# A nanobody against 5-hydroxyisourate hydrolase

The target, 5-hydroxyisourate hydrolase from Paenibacillaceae: MSGRLTTHVLDLSRGIPATGLTLQLWKLTDGISKLLCEEVTNNDGRLNAPLLEGREMEAGCYELLFMVGDYYRRADAKASADTQREMSFFLEQIPIRFHIESSMQHYHVPLLVAPGGYSTYRGS

The starting nanobody: QLQLVESGGGLVQAGGSLRLSCTASGSADVMGWFRQGPGKEREFVAYIIVVNGNTYYADSVKGRFTISRDNAKNTLYLQMNSLKSEDTAVYYCAAFRSSENSGFVWGKGTRVTVSS

Predicted complex (target, then binder):
């Protein structure tokens, strides 16, 4: 029975799920990065399907890339004059590189994010 | 349903200290504190990752507040030192368990009043 790769994004500054946050999954082989998919979090801050499951679940080195700056920018889109300003954030993109040792195990890699910092851990 | 019960709030003079407690009815991946001052929106204070003990603090409380957890008692603490009038708020315990929740689960809150 194969395992799964999943994620969950929480917006710490608001204490809510991060809805509509774009993330990418990359596989790294011999110094070459290959984009596997790009997804957007739903209203629960999750994806509607696992990032990897079944035959796609392979051991190797992976990276999740979270587009947190774009997420924050959408929250600020109501600012008057923002067409004349370039908004930038301390954290624009957050890469989380990790290793899958067994295609039979469950890997949950959540992101807890605020503008000035973030945490991840292997969840259950 | 995961339930959180706060205690330890009260009246304290500026420069003083208080320790808040929060007992959880079950396990959580992340536990933390938020607060809501009079006429303000709820704001983040601190959290702790249960599995590894890593912590993160809001800039406004760094160096003054310490979050910790007693695994055996399933109890979260917030040690608040060098209290200021702007720390006056209702403090909410929060917890997150990814397998069961889309966001934080909240306690009912405990009031902290800092007088000058």
């Amino acid at each position: 029975m194969s395992g799964r790769l999943t994620t969950h994004v929480l917006d710490l500054s608001r204490g809510i799920p991060a809805t509509g946050l774009t993330l990418q999954l990359w596989k790294l082989t011999d110094g070459i990065s290959k984009l596997l998919c790009e997804e957007v979090t739903n209203n629960d801050g999750r994806l509607n399907a696992p990032l990897l499951e079944g035959r796609e679940m392979e051991a190797g080195c992976y990276e999740l890339l979270f587009m947190v700056g774009d997420y924050y920018r959408r929250a600020d889109a109501k600012a008057s004059a923002d067409t004349q300003r370039e908004m930038s954030f301390f954290l624009e993109q957050i890469p989380i590189r990790f290793h899958i040792e067994s295609s039979m195990q469950h890997y949950h890699v959540p992101l807890l994010v605020a503008p000035g910092g973030y945490s991840t851990y292997r969840g259950s | 349903q995961l339930q959180l019960v706060e205690s330890g709030g009260g009246l304290v003079q500026a420069g003083g200290s208080l320790r808040l407690s929060c007992t959880a009815s079950g396990s959580a991946d992340v536990m933390g504190w938020f607060r809501q001052g009079p006429g303000k929106e709820r704001e983040f204070v601190a959290y702790i990752i249960v599995v590894n003990g890593n912590t993160y603090y809001a800039d406004s409380v760094k160096g003054r507040f310490t979050i910790s957890r007693d695994n055996a008692k399933n109890t979260l603490y917030l040690q608040m030192n060098s209290l200021k009038s702007e720390d006056t708020a209702v403090y909410y315990c929060a917890a997150f368990r990814s397998s069961e929740n889309s966001g934080f689960v909240w306690g009912k809150g405990t009031r902290v009043t800092v007088s000058s």

Let's begin with the site, numbering each chain sequentially, without an antibody scheme. The target offered a hydrophobic patch of Leu10, Leu12 and Leu112, and a more polar region of His8, Asp44, Arg46, His108 and Tyr121. All structures and binding effects here were computed, and none measured. Each step mutated the best design so far, the reference, and only improvements were carried forward.

## The leucine patch and the polar region

Compared with the starting reference, the binder carrying p.Tyr47Ile + p.Phe104Val lost predicted affinity. Binder Tyr47 had rested on target Leu12 and Leu112 and hydrogen-bonded to Ser119, while binder Phe104 covered Leu10, Leu12 and Gly15. No reliable pose emerged, so we can only infer that the smaller side chains covered this patch poorly.

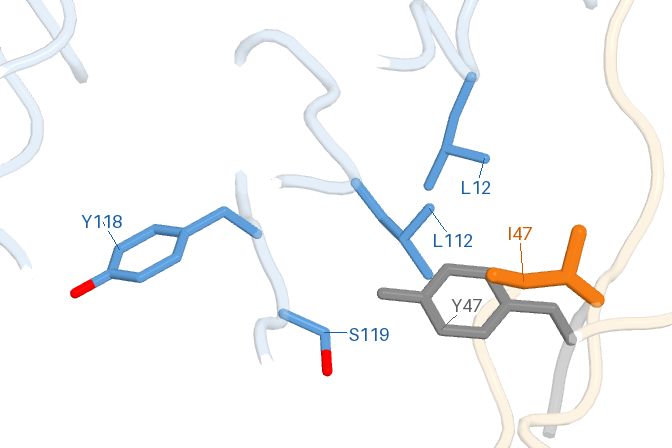
Here is p.Tyr47Ile, old side chain gray and new orange, with target Leu12, Leu112 and Ser119 in blue. Dashes in these pictures mark polar contacts in a single prediction; a bond that most other predictions lack is treated as absent in the text.

The binder was next altered by p.Tyr47Leu + p.Ser98Asp. Its modelled grip tightened, making this the reference. Leu47 kept target Leu12 but gave up the Ser119 bond. Asp98 retained serine's bonds to target His8, His108 and Arg46, adding a hydrogen bond to Tyr121 and a salt bridge with Arg46. A carboxylate plausibly suited these donors, though the mutations shared the credit.

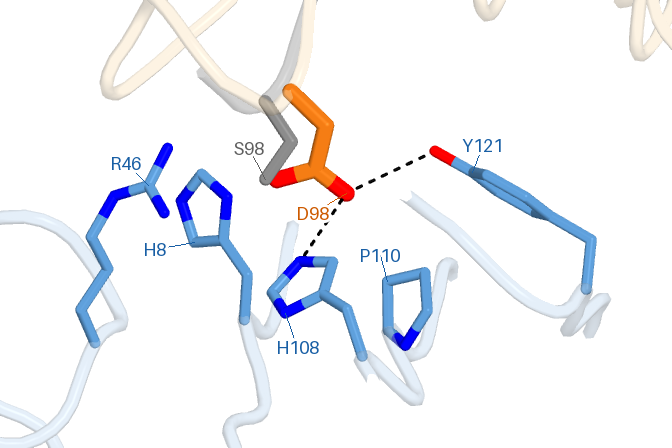
Here is p.Ser98Asp among target His8, Arg46, His108 and Tyr121.

Then p.Tyr56Ser + p.Gly103Ile weakened predicted binding. Tyr56 had lain against target Leu12, Ala114 and Gly117, bonding to the Gly117 backbone; serine instead bonded to Ser119. Ile103 gained packing on target Ile16 and Pro17, which glycine had little means to provide, but this perhaps could not replace the ring.

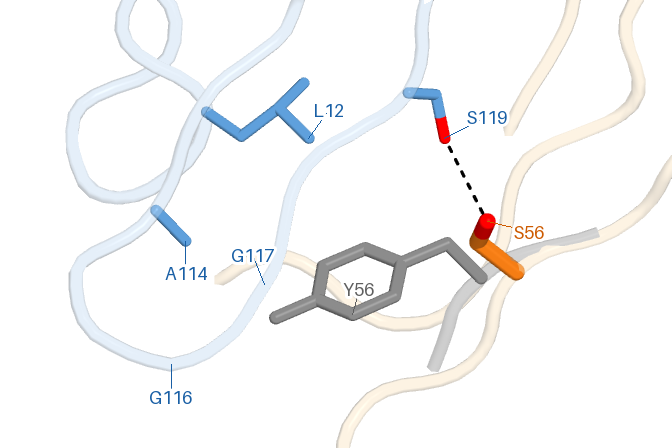
Here is p.Tyr56Ser near target Leu12, Gly117 and Ser119.

## The binder's loops and the polar region

Consider p.Ser102Lys: probably tighter, by the prediction, and adopted as the reference. Like serine, lysine touched target Asp44 and bonded to His8 through its backbone. Positive charge near Asp44 may have helped, although no salt bridge appeared. Meanwhile binder Asp98 traded its histidine bonds and Arg46 salt bridge for packing on target Tyr121 and a bond to the Ser124 backbone.

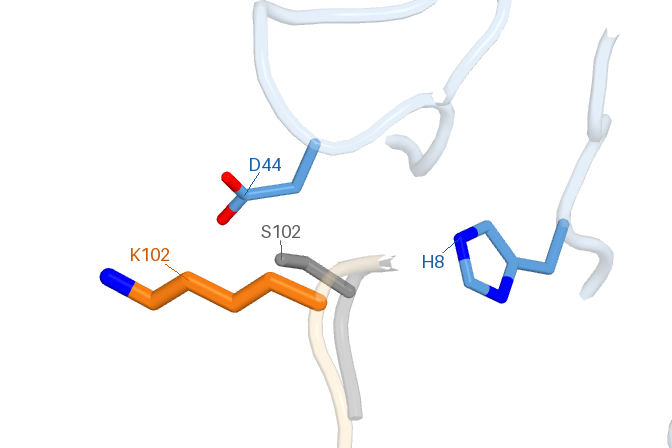
Here is p.Ser102Lys beside target His8 and Asp44.

Within the binder, p.Asp29Arg + p.Asp98Arg greatly decreased computed affinity. Asp29 had only grazed target Tyr121 and Ser124, whereas Asp98 had bonded to both. The complex could not be placed with confidence, but a long cation near target Arg46 was a plausible liability.

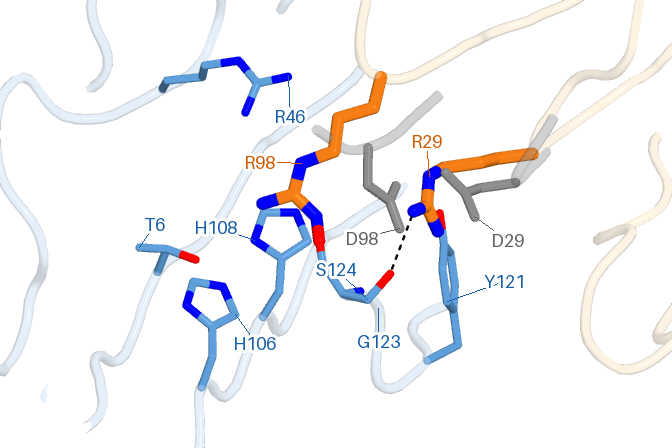
Here is p.Asp29Arg + p.Asp98Arg with target Arg46, His108, Tyr121 and Ser124.

Against the reference, the binder carrying p.Asn52Ile + p.Arg97Gly showed a large predicted loss of affinity. Position 52 stayed peripheral. Arg97 had lacked any steady target contact, and glycine added a backbone bond to target His108. However, the pose shifted: binder Asp29 engaged target Tyr121 and Ser124, while binder Tyr56 left Gly117 and Asp98 stopped packing against His108. Glycine may have made the loop too flexible.

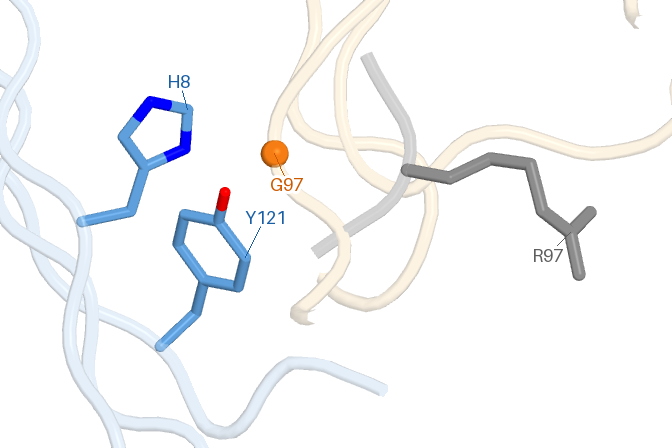
Here is p.Arg97Gly near target His8 and Tyr121, with the old binder laid onto the new pose.

The binder was altered by p.Asp98Val + p.Asn101Gln. Its predicted grip loosened sharply, leaving no dependable pose. Asn101 had bonded to target Arg46 through its backbone, and valine lacked the chemistry for Asp98's side-chain bonds to target Tyr121 and Ser124.

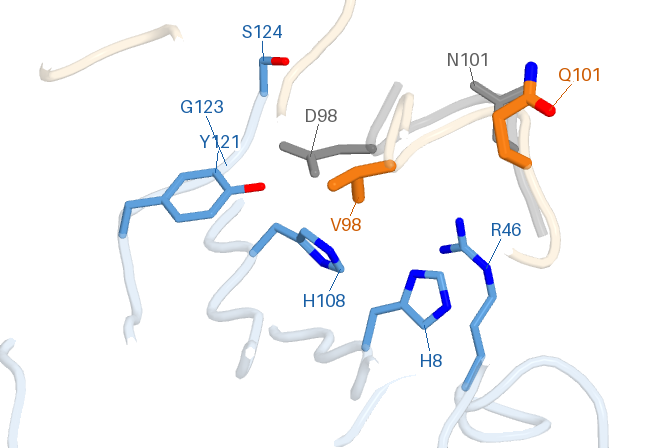
Here is p.Asp98Val + p.Asn101Gln with target Arg46, Tyr121 and Ser124.

On its own, p.Asn101Ser greatly weakened modelled binding. The backbone bond to target Arg46 survived, so this position's contacts offered no explanation. The effect may have been indirect, since binder Asp98 left target Tyr121 and Ser124 for a His8 bond and an Arg46 salt bridge.

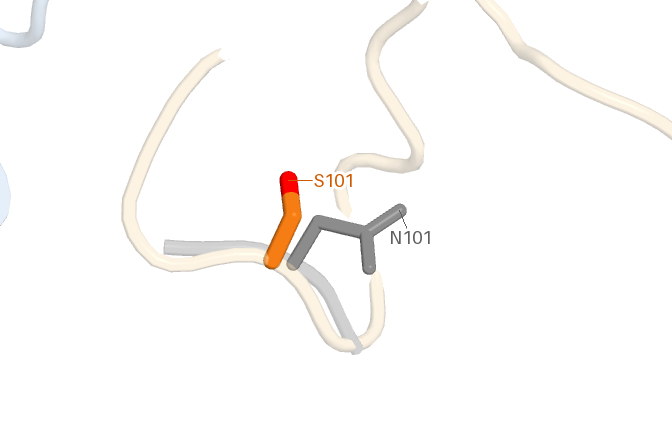
Here is p.Asn101Ser, with no target residue close enough to draw.

Consider p.Phe96His + p.Asn101Asp: probably tighter in the model, and carried forward as the reference. His96 kept phenylalanine's packing on target Leu10 but not on His8, and Asp101 kept the backbone bond to target Arg46. Negative charge might have complemented that arginine, but the contacts did not explain the gain.

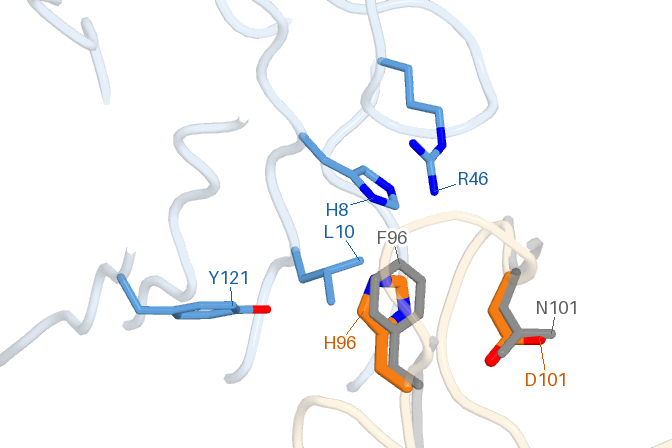
Here is p.Phe96His + p.Asn101Asp with target His8, Leu10 and Arg46.

Within the binder, p.Ser99Leu left predicted affinity about the same and was not kept. Serine had brushed target Ser124, and leucine packed against it. Extra contact with the target's terminal residue apparently counted for little.

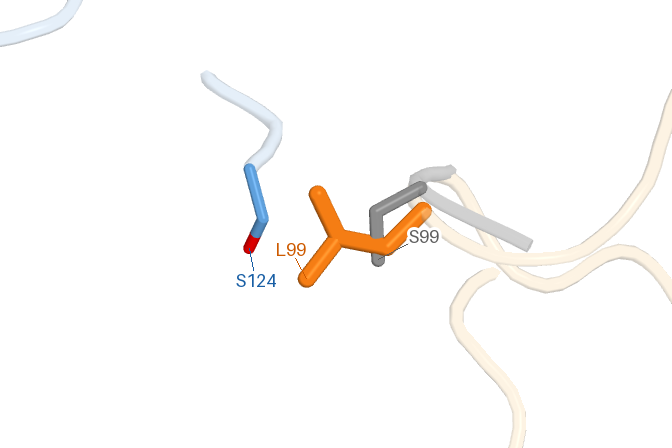
Here is p.Ser99Leu beside target Ser124.

## The framework face and the long loop

Compared with the reference, the binder carrying p.Lys102Tyr + p.Phe104His showed a large loss of computed affinity, with no trustworthy pose. The pair removed the positive charge beside target Asp44 and made the ring that had covered target Leu10 and Leu12 more polar. Either could have been costly.

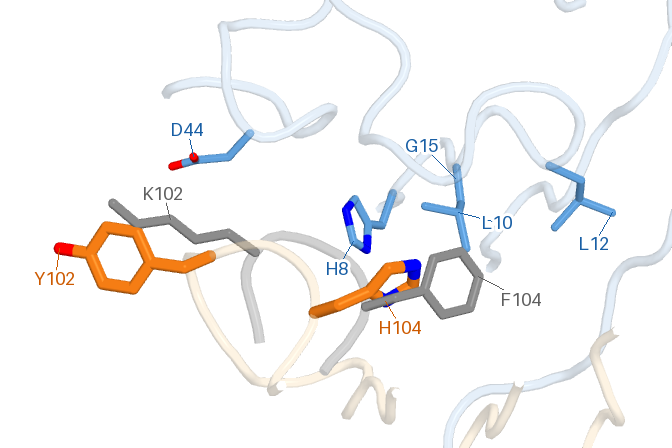
Here is p.Lys102Tyr + p.Phe104His with target Leu10, Leu12 and Asp44.

The binder was altered by p.Leu47Phe + p.Asp101Trp. Its modelled grip became far looser. Phe47 touched target Leu12 but lost Leu112, which leucine by now reached. Trp101 kept the backbone bond to target Arg46, while binder Lys102 lost its His8 bond and gained a salt bridge with Asp44. Added bulk may have disturbed either region.

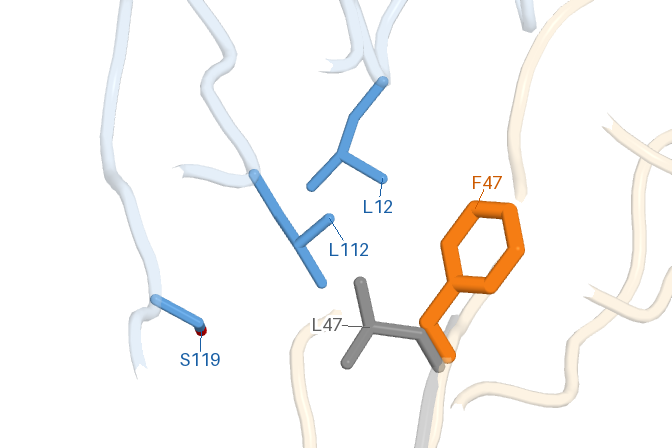
Here is p.Leu47Phe with target Leu12, Leu112 and Ser119.

Taken alone, p.Asp98Val greatly weakened predicted binding and left the pose uncertain. This step isolated position 98. Aspartate had rested against target His108 and bonded to Tyr121 and Ser124, and a branched hydrocarbon presumably left those polar partners unsatisfied.

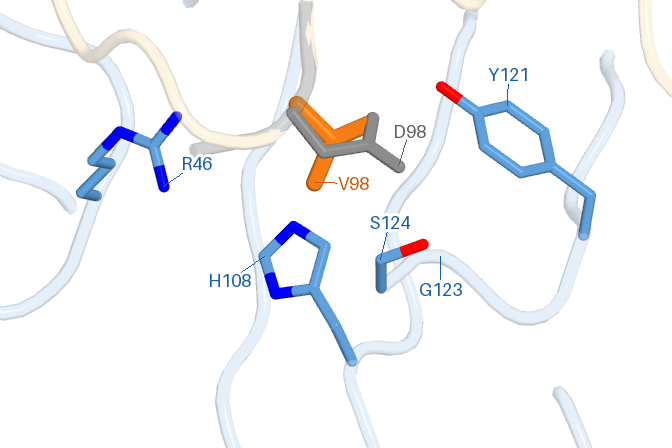
Here is p.Asp98Val among target Arg46, His108, Tyr121 and Ser124.

Consider p.Leu47Tyr + p.Asp101Asn: probably looser than the reference, as computed. Both mutations restored starting residues. Tyr47 recovered its bond to target Ser119, and binder Ile49 reached Leu112, but binder Tyr56 lost target Leu12. Asn101 kept the backbone bond to target Arg46. A recovered hydrogen bond was thus no guarantee of improvement, though neither reversal could be blamed alone.

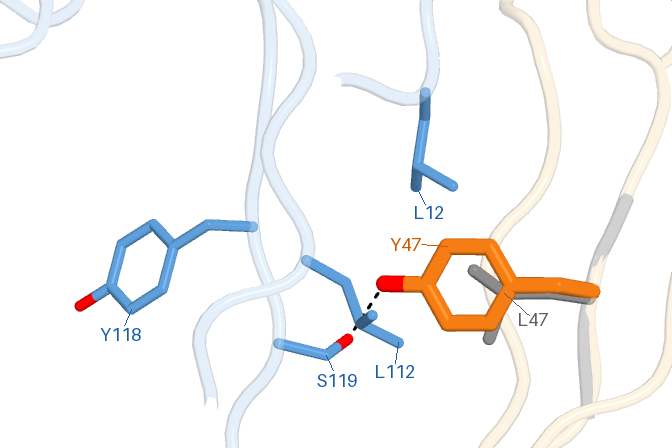
Here is p.Leu47Tyr with target Leu12, Leu112 and Ser119.

Within the binder, p.Asp98Thr + p.Lys102Ser sharply decreased expected affinity. Thr98 bonded to target His108 in place of Tyr121 and Ser124. Ser102 added a hydrogen bond to target Asp44, while binder Leu47 slipped off Leu112. Neutral hydroxyls seemed poor substitutes for the charged pair.

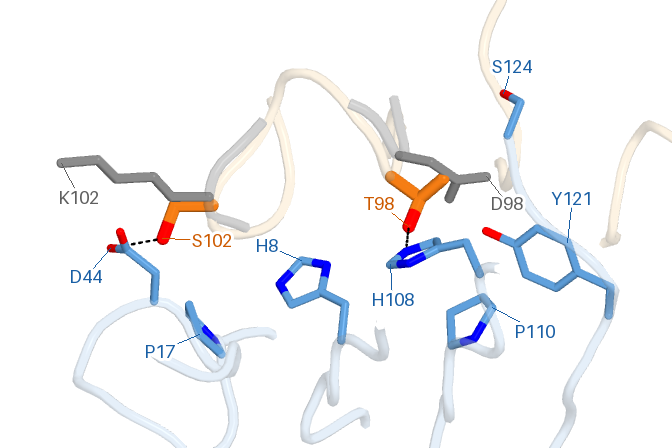
Here is p.Asp98Thr + p.Lys102Ser with target His8, Asp44, His108 and Tyr121.

Relative to the reference, the binder carrying p.Leu47Tyr + p.Asp98Ser showed a large predicted loss of affinity. Tyr47 bonded to target Ser119, but binder Phe44 and Tyr56 both lost target Leu12. Ser98, like threonine, bonded to target His108 and abandoned Tyr121 and Ser124, suggesting that polarity alone was insufficient.

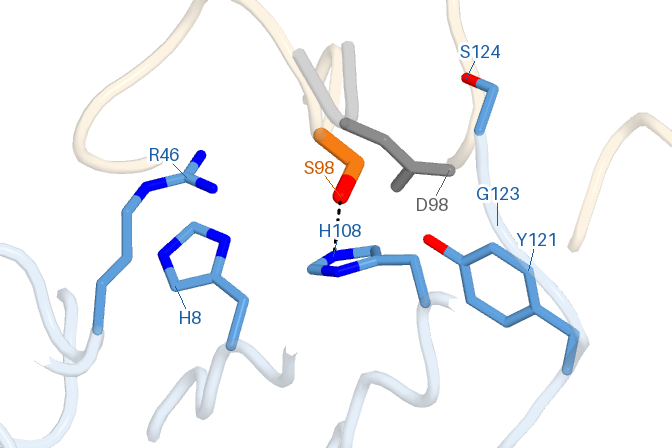
Here is p.Asp98Ser among target Arg46, His108, Tyr121 and Ser124.

The binder was altered by p.Asp98Val + p.Asp101Gln. Its computed grip loosened greatly, and no convincing pose was found. Both carboxylates near target Arg46 were gone, but valine alone had already caused a large loss, so glutamine's share remained unknown.

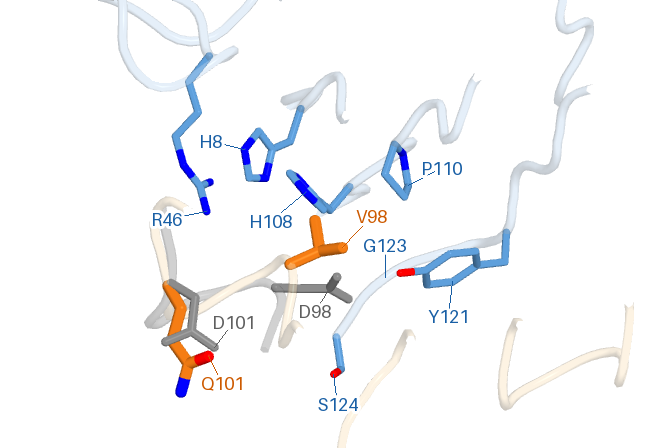
Here is p.Asp98Val + p.Asp101Gln with target Arg46, His108 and Tyr121.

## The whole interface

The best design carried p.Tyr47Leu + p.Phe96His + p.Ser98Asp + p.Asn101Asp + p.Ser102Lys. It was predicted to bind far better than the start, with a confidently modelled interface.

Its sequence: QLQLVESGGGLVQAGGSLRLSCTASGSADVMGWFRQGPGKEREFVALIIVVNGNTYYADSVKGRFTISRDNAKNTLYLQMNSLKSEDTAVYYCAAHRDSEDKGFVWGKGTRVTVSS

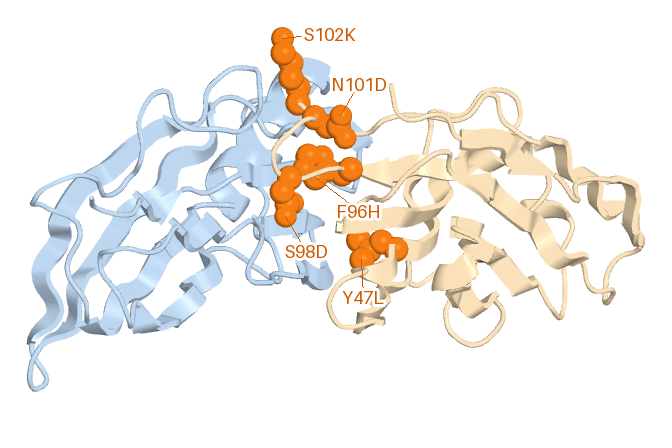
Here is the whole complex, target pale blue and binder pale orange, with side chains that differ from the start as orange spheres.

So what did this target want? Most clearly, the predictions favored aspartate at binder position 98, among target Arg46, His108, Tyr121 and Ser124. They also favored lysine at 102, beside target Asp44, and His96 with Asp101, which earned their place together. Over the target's leucines, the favored binder kept hydrophobic Leu47 and the aromatic rings of Tyr56 and Phe104, although those positions were only tested in paired mutations.

The predictions argued against removing the carboxylate at binder position 98 or putting serine at 101. Less conclusively, they disfavored glycine at 97, smaller or more polar replacements at 56 and 104, and extra bulk at 47 and 101.